# Fitting a nanobody to a helix and loop on a phosphodiesterase

A surface that mixes hydrocarbon with charge poses a chemical problem: a binder must cover the oily parts without stranding polar groups that give up their water. This site on a bacterial glycerophosphoryl diester phosphodiesterase is such a surface, with leucines, a glutamate and glutamines along one helix and a proline-bearing loop nearby.

Target sequence: MQIIAHRGASGDYPENTLLAIEQAVLQGADAVEIDVFAVDGELIVIHDHHLARTTNGSGSIYQHSLAQLQQLDAGRGQRIPTLWQVLQLLAPTTLWLNIELKGDNTVAPLLSLLKRAERELQFDVNRLLISSFNHHLLAALKQQQPALKLGALTASLAIDYAAFARQLNAYSVNCDVSFINQAFVADAKARGLKVYVYTVDQADDIARMAEYGVDGIFSNYPARSRQQLAAQP

Starting nanobody sequence: EVQLVESGGGVVQPGGSLRLSCAASGFTLSSYFMYWYRQAAGIERELIATIGILGYTFYVDSVKGRFTISRDNSENTMYLQMNSLRAEDTGLYYCARGRYYRNGIAYWGQGTLVTVSS

Backbone model:
Amino acid sequence: MQIIAHRGASGDYPENTLLAIEQAVLQGADAVEIDVFAVDGELIVIHDHHLARTTNGSGSIYQHSLAQLQQLDAGRGQRIPTLWQVLQLLAPTTLWLNIELKGDNTVAPLLSLLKRAERELQFDVNRLLISSFNHHLLAALKQQQPALKLGALTASLAIDYAAFARQLNAYSVNCDVSFINQAFVADAKARGLKVYVYTVDQADDIARMAEYGVDGIFSNYPARSRQQLAAQP
Amino acid sequence: EVQLVESGGGVVQPGGSLRLSCAASGFTLSSYFMYWYRQAAGIERELIATIGILGYTFYVDSVKGRFTISRDNSENTMYLQMNSLRAEDTGLYYCARGRYYRNGIAYWGQGTLVTVSS
Repeated sequence: MQIIAHRGASGDYPENTLLAIEQAVLQGADAVEIDVFAVDGELIVIHDHHLARTTNGSGSIYQHSLAQLQQLDAGRGQRIPTLWQVLQLLAPTTLWLNIELKGDNTVAPLLSLLKRAERELQFDVNRLLISSFNHHLLAALKQQQPALKLGALTASLAIDYAAFARQLNAYSVNCDVSFINQAFVADAKARGLKVYVYTVDQADDIARMAEYGVDGIFSNYPARSRQQLAAQP
Repeated sequence: EVQLVESGGGVVQPGGSLRLSCAASGFTLSSYFMYWYRQAAGIERELIATIGILGYTFYVDSVKGRFTISRDNSENTMYLQMNSLRAEDTGLYYCARGRYYRNGIAYWGQGTLVTVSS
């Protein structure tokens, strides 16, 4: 069972920052998950489209220029990263990267940036998982770059379980710890899908995900979750 | 040829301080994750401190607050400042370089001995 650092090592460090991401590497995560929006044609790394929860700024990201956003404090003197900066950091590591697309205008800048990352950083696309709750973005990506691994996110337990992810030819189905059960995991596996579960930080949930045989968990505490997983019988 | 050379080990009393150096050659130190390990008699080498490419650091609980890893990129040298030394800190101290895009340690130094005794 892989440990995916949710917005980096975000339990102890400011989420979606280079500090939290490098800490995830130092703590032995298998992967990092980040959230991206497009502003001025650049992919920036932040979860909310409003600034107030995680920065010293206010209002919407879309009410600011990229230059203004890059001057904000995103916690402990960290800046809002660009996706390019995250790719540069992770390129020399063994970690894979889950990029969650949050905005409608992210597909074209993502595809352009990933071509640059392959050329300049030797960042192989097989190290990437591109996820979204907006499955239309995933369909567009699959048509334009069929080699990309896609993660179909859901916040609901569909009557036909993981069928929607199979229809997308996704690599994985990414679902909420609050409703996942063995029947869902069995259905996803029968369809040839990986199962990733968010957000799993509690010891009893880690044990339950291991028993279900899920492929990975998104955790805010990658080192703690690794330690708790290693303690399982 | 990649080489890592530790220095600065010695004998020190409990509560004392030492500064270890790791001189790197054959590669740019700031392009890799760099590590300090220690080995007490009869025990496997244990990780004690790490410095990342961006310069952020990680410490195991037994040294946190007492030891500081740092680097000087102009001298291509990594340091371990060890304060408030205890008898349990006695051992061989190794610097190490990680593999590029692979798990594990690619290169080890020869080790420098630290002895904490009254």

All structures and changes in binding here come from computation, not measurement. Each design is compared with the reference, the best design so far. Replacements are always in the nanobody, whose binding loops are CDR1, CDR2 and CDR3, and numbering is sequential along each chain.

## Polar side chains in CDR2 and CDR3

The binder's Tyr56 lies against the target's Leu19 and Glu22 and hydrogen-bonds to Gln78, while its Tyr100 rests on target Pro92. Asparagine in place of Tyr56, with phenylalanine in place of Tyr100: keep or toss?

Prediction: Either. Computed binding is about the same, and the reference stands. Asn56 retains a backbone hydrogen bond to target Glu22 and adds one from its side chain, perhaps offsetting the lost contacts. Phe100 touches target Ala91 and Pro92.

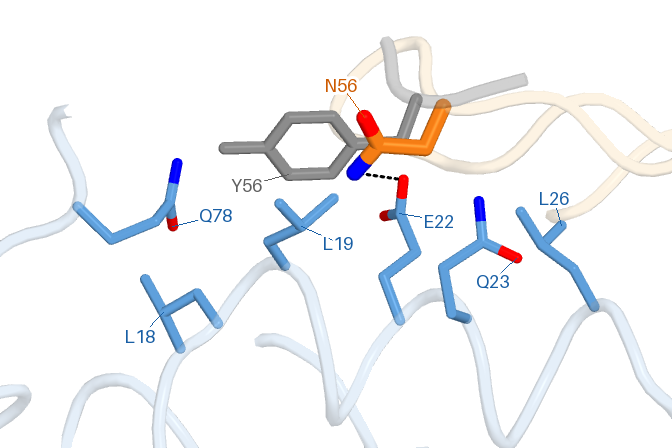
Asparagine (new, orange) in place of Tyr56 (old, gray), with target residues including Leu19, Glu22 and Gln78 in blue. Each close-up shows one of several predicted models, with close polar atoms joined by dashes; some don't hold up in repeat predictions, and the text doesn't count them.

The binder's Asn103 touches and hydrogen-bonds to target Thr94. Could threonine in place of Asn103 boost affinity?

Prediction: No, binding is expected to stay level, so asparagine remains. Thr103 meets Thr94 without the hydrogen bond, suggesting that this bond contributes little.

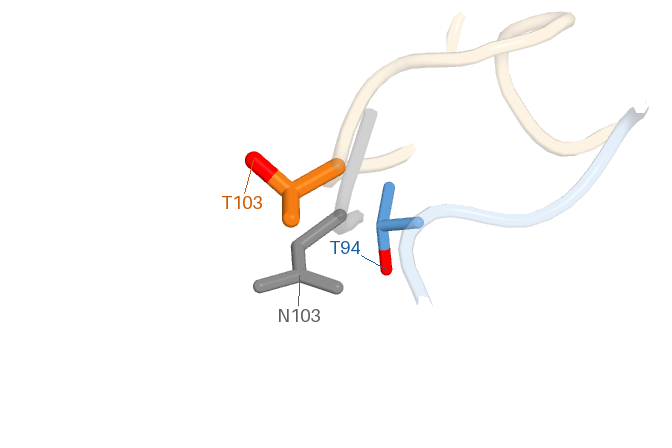
Threonine in place of Asn103, beside target Thr94.

## CDR2 against the helix

The binder's Gly52 only grazes target Glu22 and Leu26. A design with leucine in place of Gly52 binds about as well as the reference: true or false?

Prediction: False; modelled binding is far worse. No reliable arrangement of the complex emerges, plausibly because the loop sits too close to the helix to admit a large side chain.

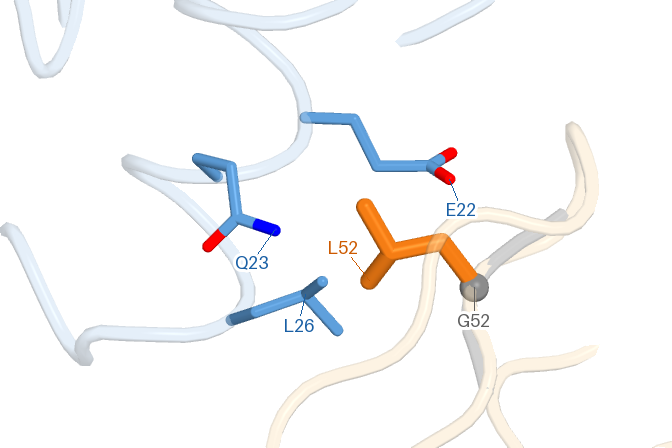
Leucine in place of Gly52, laid onto the reference pose near target Glu22, Gln23 and Leu26.

The binder's Tyr56 spans target Leu19, Glu22 and Gln78. How does aspartate in place of Tyr56 change binding?

Prediction: It erodes predicted binding and is dropped. The new contacts are uncertain, but aspartate resembles the tolerated asparagine in size, so repulsion from the negative Glu22 is a likely cause.

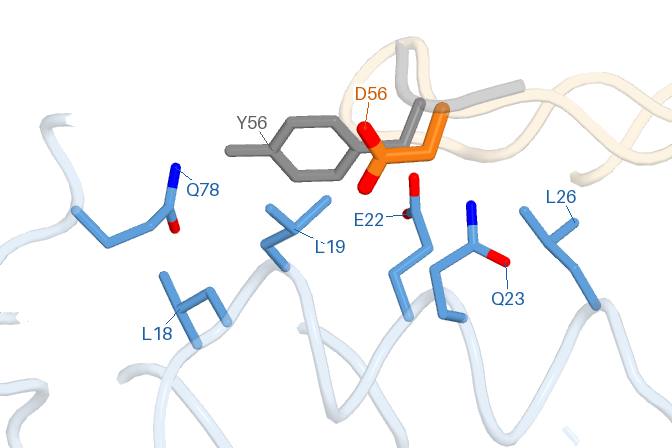
Aspartate in place of Tyr56, near target Leu19, Glu22 and Gln78.

The binder's Gly55 brushes target Glu22, and its Thr57 makes a backbone hydrogen bond to target Gln23. Lysine in place of Gly55, with phenylalanine in place of Thr57: keep or toss?

Prediction: Toss; computed binding is far worse, and the nanobody cannot be placed with confidence. Added bulk may distort the turn, though neither replacement can be blamed alone.

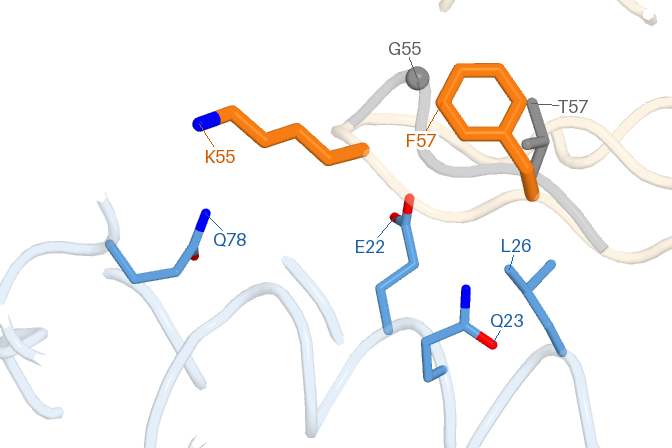
Lysine in place of Gly55 and phenylalanine in place of Thr57, laid onto the reference pose near target Glu22, Gln23 and Leu26.

The binder's Thr57 reaches target Gln23 through a backbone hydrogen bond. Could leucine in place of Thr57 strengthen binding?

Prediction: No, binding is expected to weaken, and threonine stays. There is no dependable structure to explain why. Perhaps the small, branched threonine helps shape the loop.

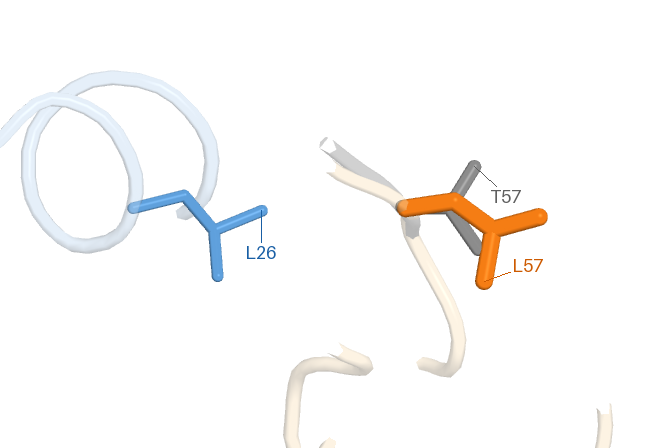
Leucine in place of Thr57, near target Leu26.

## The CDR3 loop and the CDR2 turn

The binder's Arg99 makes only glancing contact with target Pro92. Proline in place of Arg99 leaves binding about equal: true or false?

Prediction: False; predicted binding is far better, and this design becomes the reference. Pro99 sits against target Thr94. The binder's Tyr100 moves from target Pro92 to Val25 and Gly28, hydrogen-bonding to the latter's backbone, while its Tyr101 loses touch with target Arg127. Proline restricts backbone rotation and may hold CDR3 in a better-fitting shape.

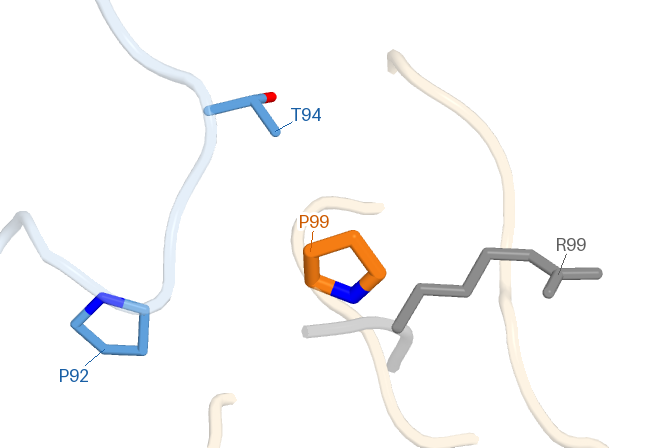
Proline in place of Arg99, beside target Pro92 and Thr94.

Besides its side-chain contacts, the binder's Tyr56 hydrogen-bonds through its backbone to target Glu22. What does proline in place of Tyr56 do to binding?

Prediction: It sharply erodes modelled binding and is discarded. No trustworthy pose results. Proline lacks a backbone amide hydrogen, so it probably forfeits that bond and may also bend the turn.

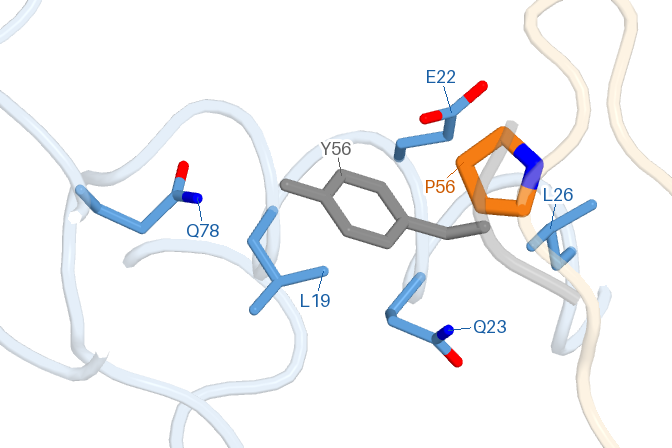
Proline in place of Tyr56, near target Leu19, Glu22 and Gln78.

The binder's Gly52 lies just within reach of target Glu22 and Leu26. Lysine in place of Gly52: keep or toss?

Prediction: Toss; computed binding is far worse, with no convincing pose. Lysine could in principle pair with glutamate, but its poor showing alongside leucine suggests a lack of room, whatever the charge.

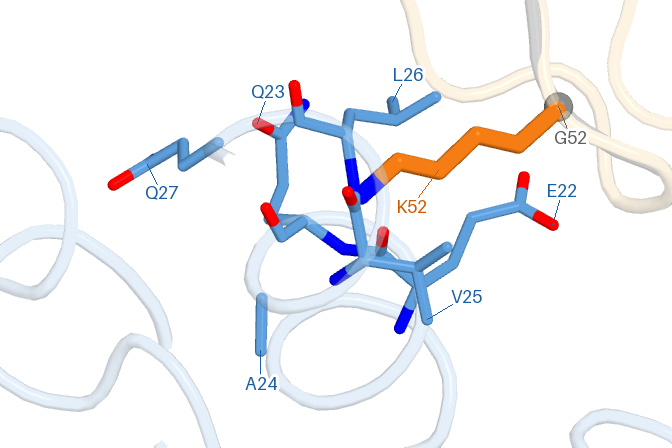
Lysine in place of Gly52, laid onto the reference pose beside target Glu22 through Gln27.

In the current reference, the binder's Tyr100 contacts target Val25, Gly28, Ala29 and Leu95, hydrogen-bonding to the backbones of Gly28 and Ala29. Could threonine in place of Tyr100 boost affinity?

Prediction: Yes, binding is expected to improve, making this the new reference. Thr100 simply rests on target Pro92. The contacts alone do not explain the gain, although a smaller residue may let the loop settle more easily.

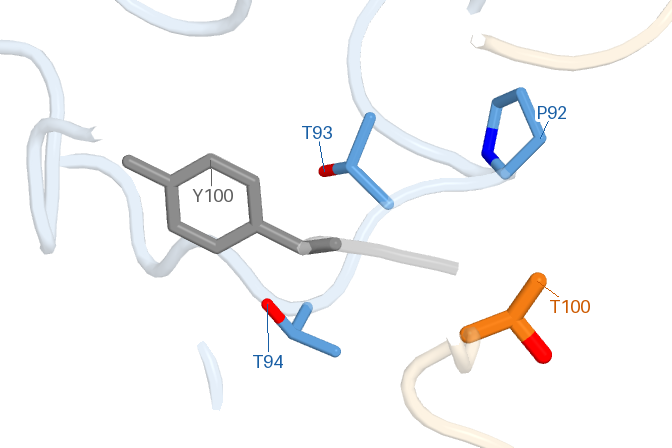
Threonine in place of Tyr100, with the old binder laid onto the new pose near target Pro92, Thr93 and Thr94.

The binder's Leu54 nestles against target Leu18, Glu22 and Leu89, and its Tyr56 meets target Leu19, Glu22 and Gln78. A design with lysine in place of Leu54 and leucine in place of Tyr56 matches the reference: true or false?

Prediction: False; predicted binding is far worse, and the bound geometry is unresolved. A charge among leucines and the loss of a polar group at position 56 could each be costly, but their effects cannot be separated here.

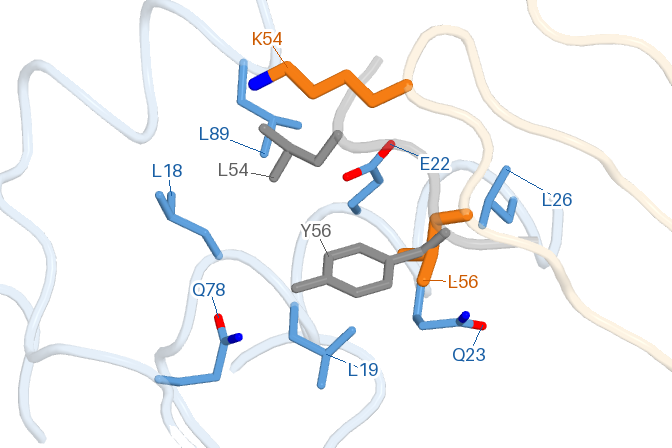
Lysine in place of Leu54 and leucine in place of Tyr56, near target Leu18, Leu19, Glu22, Gln78 and Leu89.

## CDR1 and the surrounding contacts

The binder's Phe33 covers target Glu22, Val25, Leu26, Leu89 and Thr93. Briefly, how does tyrosine in place of Phe33 change binding?

Prediction: It leaves computed binding about as it is, so phenylalanine stays. Tyr33 gains a hydrogen bond to Glu22, loses Leu89 and keeps the other contacts. The aromatic ring common to both probably does most of the work.

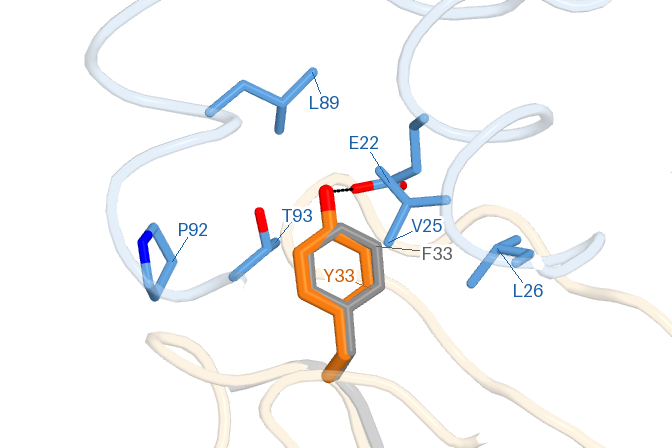
Tyrosine in place of Phe33, near target Glu22, Val25, Leu26, Leu89 and Thr93.

The binder's Thr100 leans on target Pro92. Histidine in place of Thr100: keep or toss?

Prediction: Either; modelled binding is about level, and threonine is retained. His100 touches target Gly28 and Leu95 and hydrogen-bonds to the backbone of Ala29, while the binder's Arg102 gains a salt bridge with target Asp30. These polar contacts may only repay the cost of shedding water.

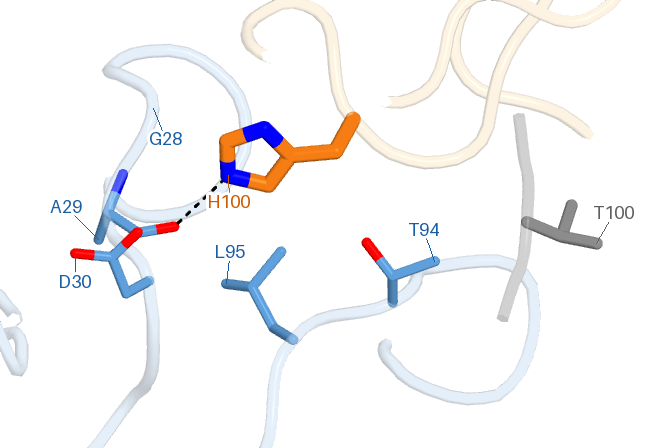
Histidine in place of Thr100, with the old binder laid onto the new pose near target Gly28, Ala29, Asp30 and Leu95.

The binder's Phe58 lies over target Leu26 and Gln27, and its Arg102 touches target Gln122. Could arginine in place of Phe58, with asparagine in place of Arg102, boost affinity?

Prediction: Yes, predicted binding improves, and both are carried into the new reference. Arg58 keeps the same neighbors and Asn102 hydrogen-bonds to the backbone of Gln122, though the binder's Thr57 loses its bond to target Gln23. Arginine's hydrocarbon stem and charged tip may suit this mixed patch, or the new bond may help; neither replacement is tested alone.

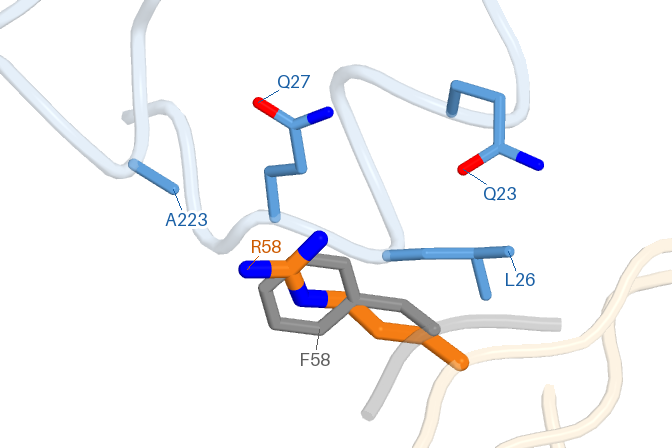
Arginine in place of Phe58, near target Gln23, Leu26, Gln27 and Ala223.

The binder's Pro99 sits against target Thr94. Leucine in place of Pro99 gives about equal binding: true or false?

Prediction: False; computed binding is far worse, so proline stays. Leu99 touches target Thr93 and Thr94, but the binder's Thr100 leaves target Pro92, and its Tyr101 loses both a backbone hydrogen bond with target Thr93 and contact with target Asp124. This supports the idea that proline positions its neighbors.

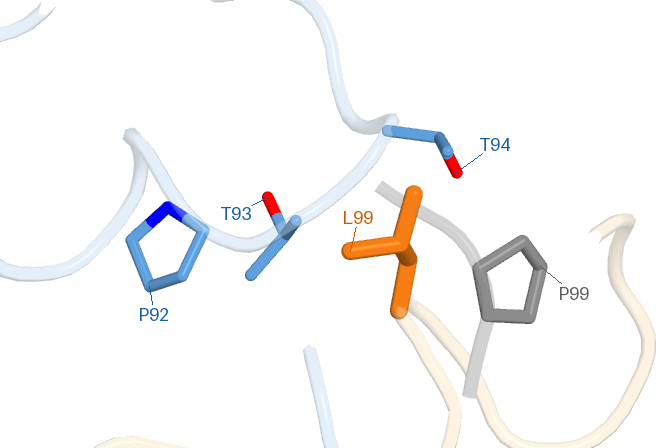
Leucine in place of Pro99, beside target Pro92, Thr93 and Thr94.

The binder's Tyr56 lays its ring against target Leu19 and Glu22 and offers its hydroxyl to Gln78. How does phenylalanine in place of Tyr56 change binding?

Prediction: It greatly erodes modelled binding and is not kept. Phe56 preserves the ring contacts and the backbone bond to Glu22 but loses the bond to Gln78. Since asparagine is tolerated in an earlier paired design, where it bonds to Glu22 instead, this position seems to need a side-chain hydrogen bond more than a ring.

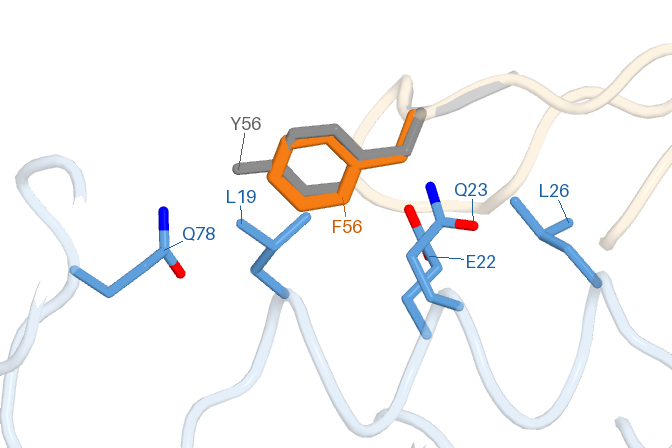
Phenylalanine in place of Tyr56, near target Leu19, Glu22 and Gln78.

## The whole interface

The best design overall has arginine in place of Phe58, proline in place of Arg99, threonine in place of Tyr100 and asparagine in place of Arg102. It is predicted to bind far better than the start, with a confidently modelled interface.

Final nanobody sequence: EVQLVESGGGVVQPGGSLRLSCAASGFTLSSYFMYWYRQAAGIERELIATIGILGYTRYVDSVKGRFTISRDNSENTMYLQMNSLRAEDTGLYYCARGPTYNNGIAYWGQGTLVTVSS

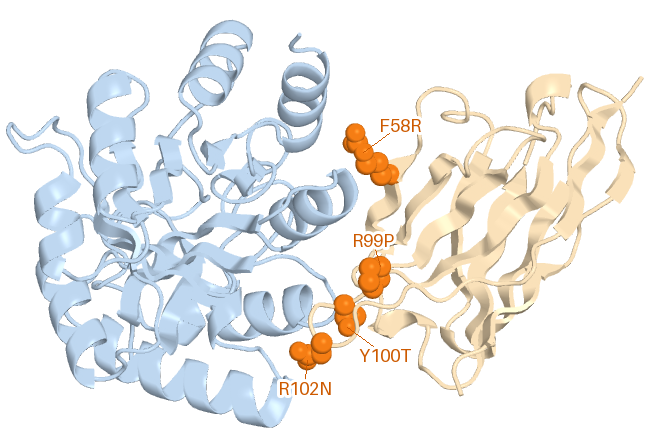
The final complex, with the target pale blue, the binder pale orange and side chains that differ from the start as orange spheres.

The predictions favor a CDR2 turn whose backbone, from Ile53 through Tyr56, hydrogen-bonds to target Glu22. Around it, the binder's Leu54 and an aromatic ring at position 33 cover hydrophobic surface. Position 52 does best as glycine, and position 56 as an uncharged hydrogen-bond donor such as tyrosine.

In CDR3, the predictions favor proline at 99, which appears to set up the backbone bond from the binder's Tyr101 to target Thr93. Threonine or histidine suits position 100, and either asparagine or threonine suits 103. Arg58 and Asn102 are favored as a pair.

The replacements to avoid are bulky residues at 52, aspartate, proline or phenylalanine at 56, and leucine at 57 or 99. Lysine at 54 or 55 is also suspect, though each appears only alongside another replacement. Throughout, predicted binding seems to depend more on loop shape and well-placed polar groups than on extra contacts.